Biochemist: The target is a KH domain-containing protein from Bdellovibrio: MSTKFPVVIKRVLKADSDSLPTEPLTPVRDPQTQDLARKQILEIINFALKKLVSQPEKTEAEIQIGERTTLFVINTIQTDFGRILGSGGKTIGSLRTLVTAMAANQGIRAVVQIANEESYFLNKNHGK

The starting binder is a nanobody, numbered sequentially along its chain: QVQLVESGGGLVQAGGSLKVSCAASGRLSSTYRVAWFRQAPGKEREFVSGIWASGGTDYADSVKGRFTISRDNTKNTVSLQMDSLKPEDTAVYYCAAKNLYYAGLFKESAFQYWGQGTQVTVSS

This is the structural model for those sequences.
């Protein structure tokens, strides 16, 4: 991705706010606003997941905040991995694209992962 | 903040039943995951049973079919019905809770709120 989220400083003039011909875009970066955004994105993910899986009662994403990246970790049962992945990974790919865009609008770098995805592929490759 | 208080522990004969309950003093919304852990003398604390925020239940292999976890959101309680008890079930039982804003599923280290524990003793 070549587009970086612009960091724009809004300058507020006390006496005359009309003196600025062009205001730079100011990303929302305060920690409380970003934390709210993470919670809202998590709710969207969880709502979508529950429409994709056979056992929504055992399907939930969780947040892991790193220094530069917010990780949304999907927990589900092994038999639902395929429903979340979709044919050729297209379903999870679409979810990742949406989450990345929503997070970037709030100055958040986001990644979506399925917990234990490596074990799923190993088991599938060995049969059953 | 959520404060958790366990109750219902005690002494019971092998083959018997006991119910332990966990009452929360704060709000335990549907976004919280709740679990029971236990610690026998000289052993590390281990997962027993958990309930997903979305309502599903999980059990350690050693208790499957004998223990039943349930949640009553109206009373803000989580209970563990323990049937067919064995001496090896003797332990301090802890209730724990976490929200989904911290990853870890049912890993002990992921739980933010803990009760003080209730002793369950199963005599042979």
């Amino acid at each position: 991705m070549s587009t970086k989220f612009p960091v724009v400083i809004k300058r507020v003039l006390k006496a005359d706010s009309d003196s600025l011909p062009t205001e730079p875009l100011t990303p929302v970066r305060d920690p409380q606003t970003q934390d709210l955004a993470r919670k809202q994105i998590l709710e969207i993910i969880n709502f979508a997941l529950k429409k994709l899986v056979s056992q929504p009662e055992k399907t939930e994403a969780e947040i892991q905040i790193g220094e530069r990246t917010t990780l949304f970790v999907i927990n589900t049962i092994q038999t639902d991995f395929g429903r979340i992945l979709g044919s050729g990974g297209k379903t999870i790919g679409s979810l990742r694209t949406l989450v990345t865009a929503m997070a970037a609008n709030q100055g958040i770098r986001a990644v979506v992962q399925i917990a234990n995805e490596e074990s799923y592929f190993l088991n599938k490759n060995h049969g059953k | 903040q959520v404060q958790l208080v366990e109750s219902g522990g005690g002494l019971v004969q092998a083959g018997g039943s006991l119910k332990v309950s966990c009452a929360a003093s704060g709000r335990l919304s549907s976004t919280y995951r709740v679990a029971w852990f236990r610690q026998a003398p000289g052993k590390e604390r281990e997962f027993v049973s958990g309930i997903w925020a979305s309502g599903g239940t999980d059990y350690a292999d050693s208790v499957k079919g004998r223990f039943t976890i349930s949640r009553d959101n109206t009373k803000n309680t989580v209970s563990l019905q323990m049937d067919s008890l064995k001496p090896e079930d003797t332990a301090v039982y802890y209730c724990a809770a976490k929200n989904l804003y911290y990853a870890g599923l049912f890993k002990e280290s992921a739980f933010q709120y803990w009760g003080q524990g209730t002793q369950v003793t199963v005599s042979s």

Where do they meet?

Structural biologist: Mainly along the target's strand from E60 to I65 and the preceding loop, P56 to T59. The binder's CDR2 lies against that loop and CDR3 follows the strand. Binder R33 forms salt bridges with target E60 and E62, and binder K98 with E62. All the structures and binding effects we discuss are inferred by computation, not measured.

Biochemist: Take K107→E in the binder's CDR3, where the lysine has no steady target contact. Is this mutant predicted to bind worse than the starting design?

Structural biologist: No, better, so it becomes the parent, the best design so far. The glutamate has no steady contact either, and binder L105 loses a backbone hydrogen bond to target E62. The contacts don't explain the gain.

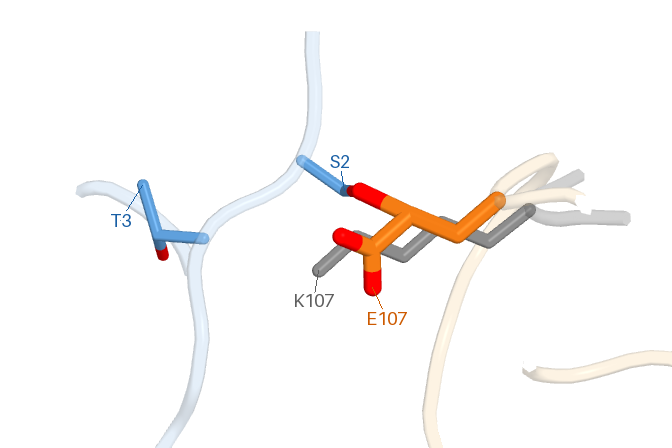
K107→E near target S2 and T3, with the old side chain gray, the new one orange and target residues blue. Only one of the repeated predictions is pictured each time, with dashes for its possible hydrogen bonds; the text follows the consensus of the predictions, so the two can differ.

Biochemist: Binder A103 rests against target E62 and Q64 and shares a backbone hydrogen bond with I63. Would you class A103→P as affinity-enhancing, reducing or neutral?

Structural biologist: Affinity-reducing, by prediction, so the parent stays. Proline keeps only the Q64 contact. It has no amide hydrogen to donate and restricts the backbone, and in this parent it apparently gains nothing to offset the lost bond.

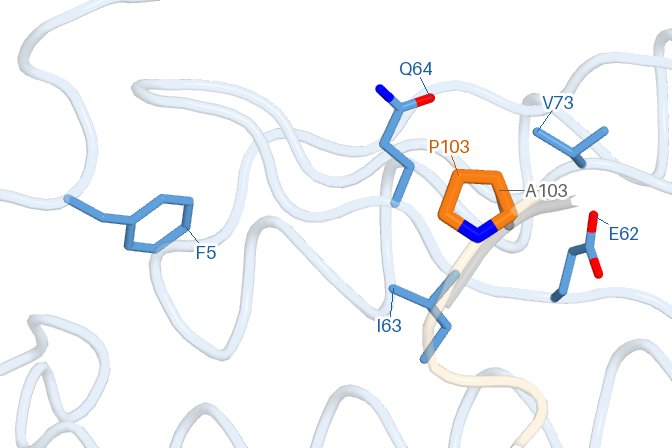
A103→P beside target E62, I63, Q64 and V73.

Biochemist: What's the predicted outcome of E107→D, shortening that binder glutamate with no lasting target partner?

Structural biologist: A reduction in binding, so E107 is kept. Aspartate also finds no partner, although binder L105 regains its bond to target E62. Negative charge alone therefore seems insufficient to explain glutamate's advantage.

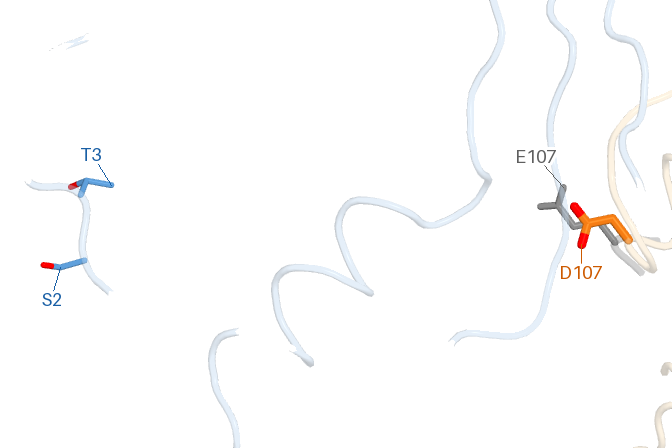
E107→D with target S2 and T3.

Biochemist: Consider L100→K, A103→N and L105→Q together. Binder L100 touches target E60 and E62, binder A103 touches E62 and Q64, and both pair with the backbone of target I63. Binder L105 meets target N75. Is this mutant worse than the parent?

Structural biologist: Yes, it is predicted to bind far worse and is dropped. It has no reliable placement on the target, so I can't describe new contacts. Making three nonpolar side chains polar may undermine CDR3's packing, but no one mutation can be blamed.

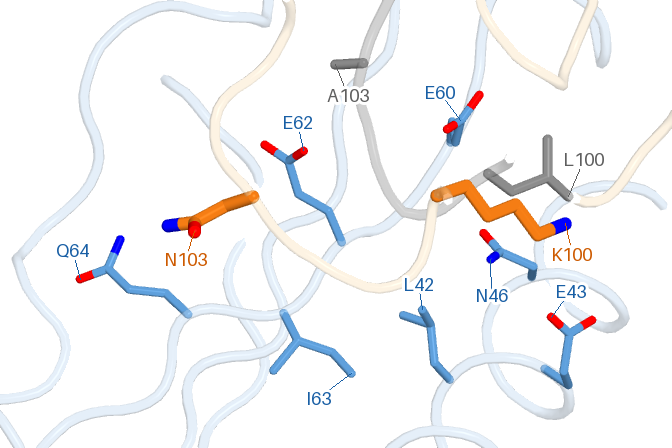
L100→K and A103→N among target L42, E60, E62, I63 and Q64.

Biochemist: How would you categorise G55→L, G56→L and Y101→F? Binder G55 grazes target E57, binder G56 bonds to that residue backbone to backbone, and binder Y101 lies against target K39, L42 and I63.

Structural biologist: Strongly affinity-reducing in the prediction, with no dependable bound arrangement. The parent stands. The CDR2 turn may need its small, flexible glycines, though losing the tyrosine hydroxyl could also matter.

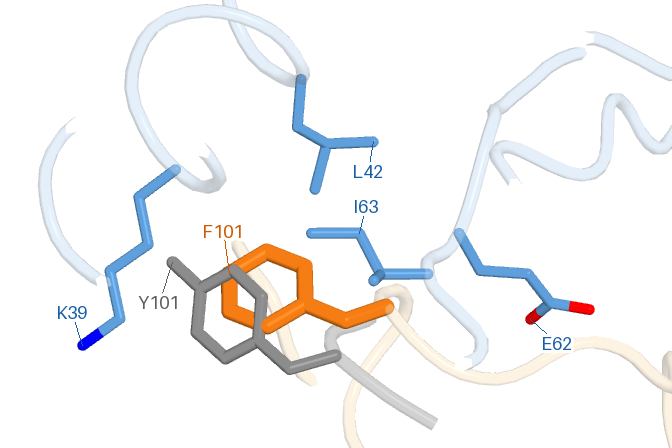
Y101→F laid onto the parent's pose, near target K39, L42, E62 and I63.

Biochemist: What comes of W52→D, A103→H and L105→Y? Binder W52 spans target K58, T59, E60 and N75, while the alanine contacts target E62 through Q64 and the leucine touches N75.

Structural biologist: A large reduction in predicted binding, so none is kept. The docking is too uncertain to read contacts from. Aspartate would replace a broad aromatic surface with negative charge near target E60, and the larger CDR3 residues might crowd the strand.

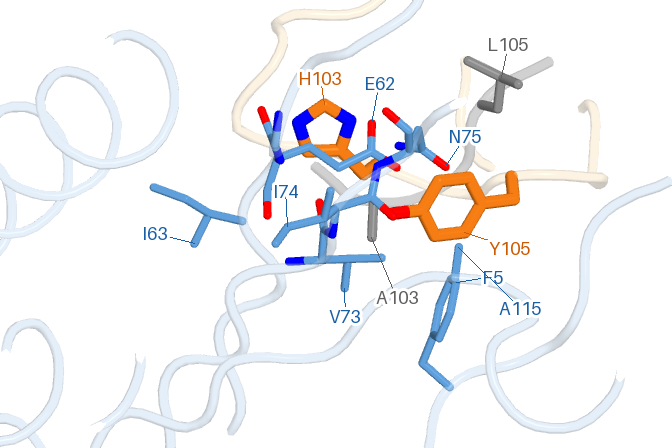
A103→H and L105→Y overlaid on the parent's pose, with target E62, I63, V73 and N75.

Biochemist: Now A53→R, S54→A and A103→P. Binder A53 and S54 both hydrogen-bond to target E60, and the serine also touches and bonds to target E57. Binder A103 still contacts target E62 through Q64. Does this mutant bind worse?

Structural biologist: No, it is predicted to bind better and becomes the parent. Binder R53 lies against target E60 and forms a salt bridge with it. Binder A54 keeps the packing against target E57 without the hydrogen bonds. The proline now nestles against target E62, I63, Q64 and V73, while binder Y101 leaves target L42.

Arginine plausibly suits this acidic patch, but its contribution isn't isolated. Notice that a proline that is unfavorable alone can belong to a favorable combination.

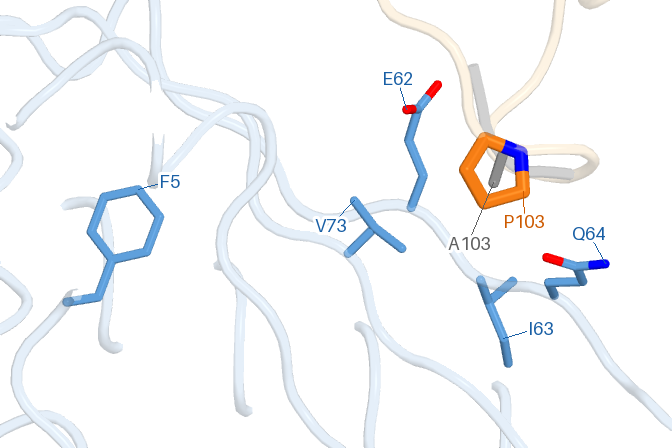
A103→P with target F5, E62, I63, Q64 and V73.

Biochemist: Binder Y102 only brushes target I63. Is Y102→N enhancing, reducing or neutral?

Structural biologist: Affinity-enhancing, as modelled, and it is carried forward. The asparagine just skims target E62 and I63, so direct contacts explain little. Perhaps the loop settles more easily without a bulky, little-used ring.

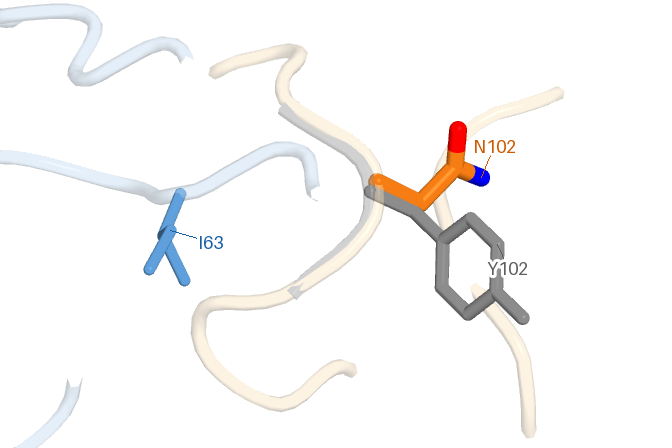
Y102→N next to target I63.

Biochemist: What's the outcome of R53→A, A54→G and D58→E? In the parent, the arginine pairs with target E60, the alanine touches target E57, and the aspartate pairs with target K58.

Structural biologist: A reduction in computed binding, leaving the parent unchanged. Binder E58 preserves the salt bridge to target K58, and binder A53 and G54 make backbone hydrogen bonds to target E60. But E60 loses both the arginine's salt bridge and its packing with binder L100, which may outweigh those bonds.

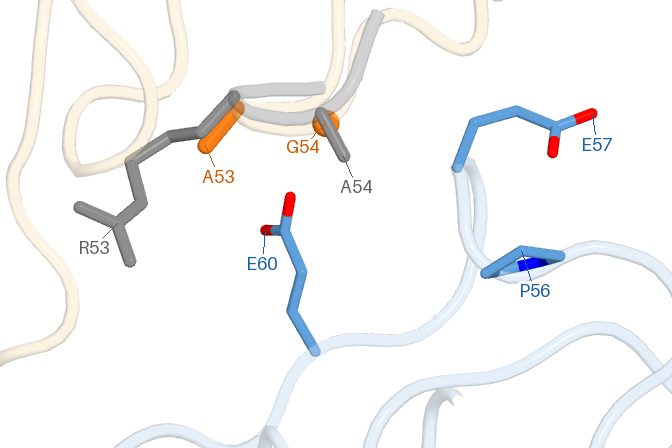
R53→A and A54→G beside target P56, E57 and E60.

Biochemist: P103→A restores the binder's alanine where proline touches target E62, I63, Q64 and V73. Is that worse than the parent?

Structural biologist: No, predicted binding is about the same, and P103 stays. Alanine contacts target E62 and V73 and makes a backbone hydrogen bond to Q64. Proline thus seems dispensable here, which suggests that the earlier triple mutant owes its gain mainly to the CDR2 pair.

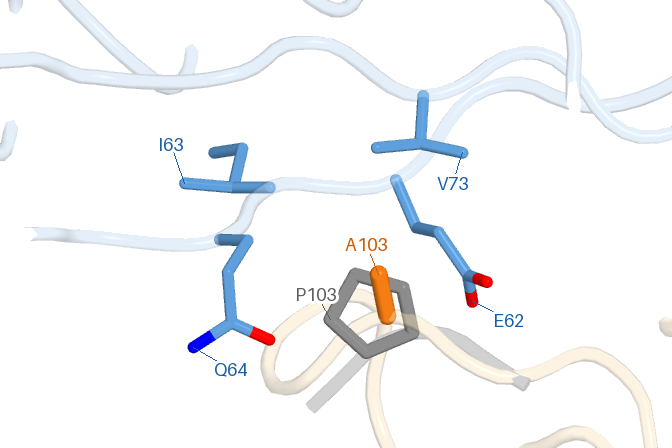
P103→A against target E62, I63, Q64 and V73.

Biochemist: Categorise Y101→P, P103→L and G104→S. Binder Y101 now leans on target I63 and I65, binder P103 has the contacts just described, and binder G104 makes a backbone hydrogen bond to target E62.

Structural biologist: Predicted to be sharply affinity-reducing, and discarded. No convincing complex emerges. Removing an aromatic ring, moving a proline and replacing a glycine could each distort CDR3 where it follows the strand.

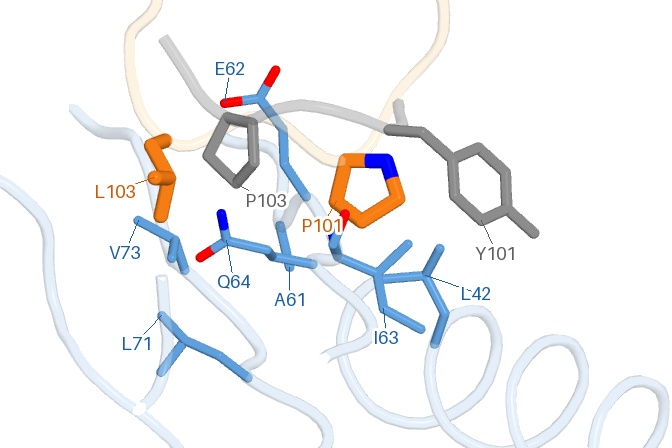
Y101→P and P103→L placed on the parent's pose, near target L42, E62, I63, Q64 and V73.

Biochemist: What does G104→R do alone, at the binder glycine that bonds to target E62?

Structural biologist: It greatly reduces predicted binding, so glycine stays. The mutant can't be placed with confidence. An arginine near a glutamate sounds attractive, but this position probably needs glycine's small size or backbone freedom. That would fit the serine-containing mutant too.

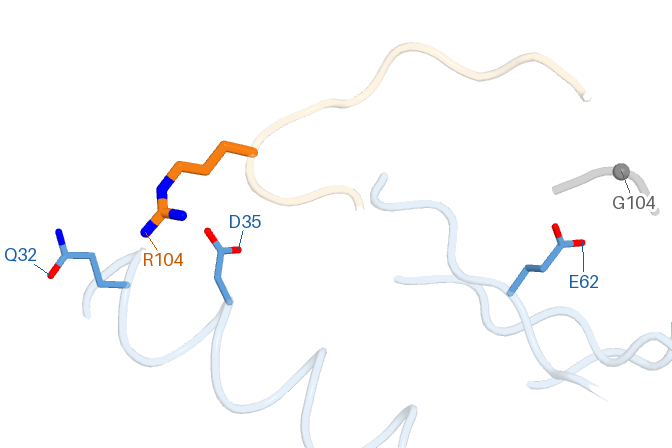
G104→R superimposed on the parent's pose, with target Q32, D35 and E62.

Biochemist: Take R53→N, A54→R and L100→I. Binder R53 and A54 meet target E60 and E57 respectively. Binder L100 touches target L42, E60 and E62 and bonds to the I63 backbone. Is the mutant worse?

Structural biologist: Yes, it is expected to bind worse, and the parent remains. Binder N53 touches and hydrogen-bonds to target E60, but the salt bridge is gone. Binder R54 reaches target E57, yet sits near the like-charged target K50. Binder I100 keeps the backbone bond without leucine's packing. Any of these could cost more than binder W52 gains from a new contact with target T76.

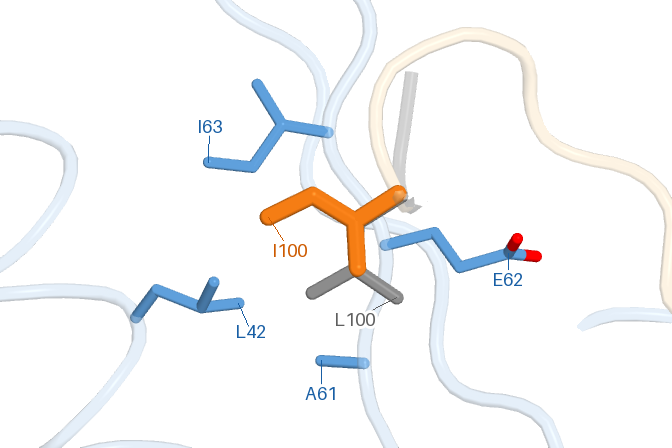
L100→I, with the parent laid onto the mutant's pose, near target L42, A61, E62 and I63.

Biochemist: Which category fits W52→L, R53→S and A54→S? The tryptophan covers target K58 through E60 plus N75, the arginine pairs with E60, and the alanine touches E57.

Structural biologist: Heavily affinity-reducing, by prediction, so these are left behind. There is no trustworthy pose to inspect. Both mutants lacking binder W52 fare very poorly, hinting that its broad ring matters, but both carry other mutations.

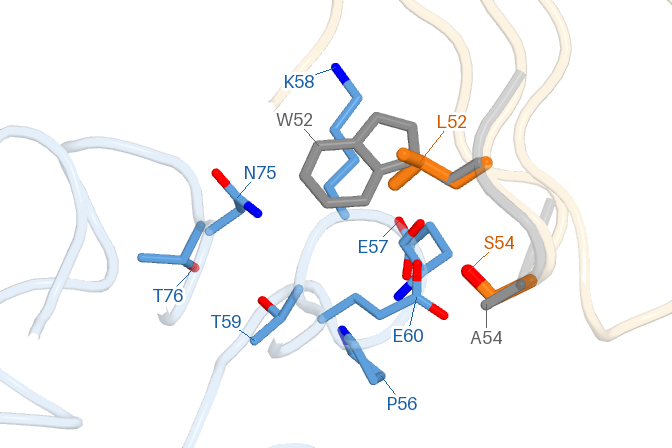
W52→L and A54→S laid onto the parent's pose, with target P56 through E60, N75 and T76.

Biochemist: Binder G56 shares a backbone hydrogen bond with target E57. What's the outcome of G56→P?

Structural biologist: A large drop in modelled binding, so the parent is retained. The bound position becomes uncertain. Proline probably can't adopt the turn that supports this bond, and the earlier mutant with leucine here is also consistent with a need for glycine.

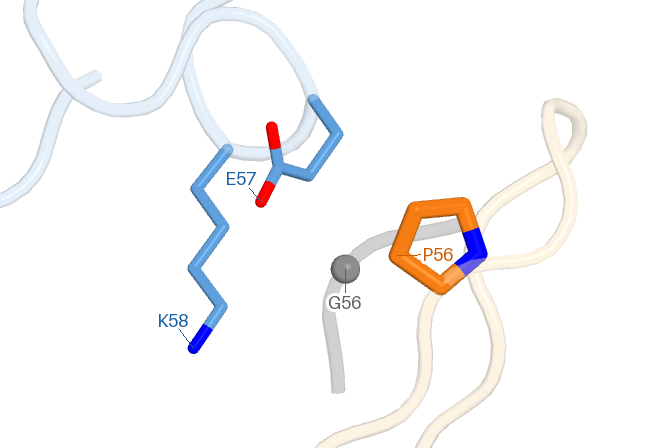
G56→P beside target E57 and K58.

Biochemist: Which design comes out best overall?

Structural biologist: The one carrying A53→R, S54→A, Y102→N, A103→P and K107→E. It has a confidently modelled interface and is predicted to bind far better than the start: QVQLVESGGGLVQAGGSLKVSCAASGRLSSTYRVAWFRQAPGKEREFVSGIWRAGGTDYADSVKGRFTISRDNTKNTVSLQMDSLKPEDTAVYYCAAKNLYNPGLFEESAFQYWGQGTQVTVSS

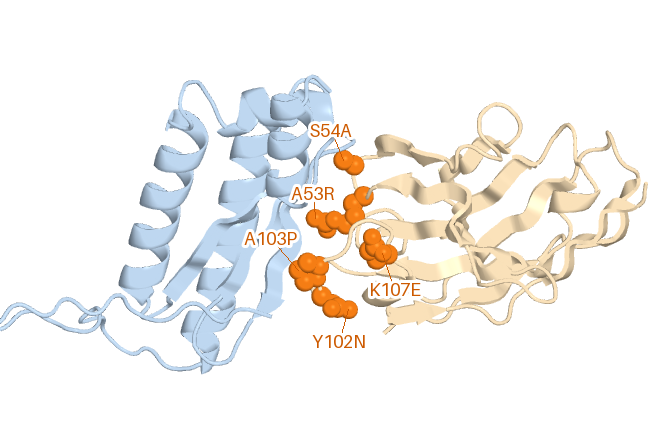
The whole final complex, with the target pale blue, the binder pale orange and side chains that differ from the start as orange spheres.

Biochemist: So what does this target want from a binder?

Structural biologist: The predictions favor complementary charges: binder R33, R53 and K98 facing the target's E60 and E62 patch, and binder D58 facing target K58. They also favor broad nonpolar packing, with binder W52 over the target loop, L100 and Y101 along the strand, and L105 against target N75, while binder L100 pairs with the backbone of target I63. Those preferences rest on contacts and combined mutations.

Single mutations favor asparagine over tyrosine at binder position 102 and glutamate over lysine or aspartate at 107, for unclear reasons. Position 103 accepts proline or alanine in the final background. The predictions argue against replacing binder G56 or G104, stripping away the nonpolar contacts, or adding positive charge simply because an acidic residue is nearby.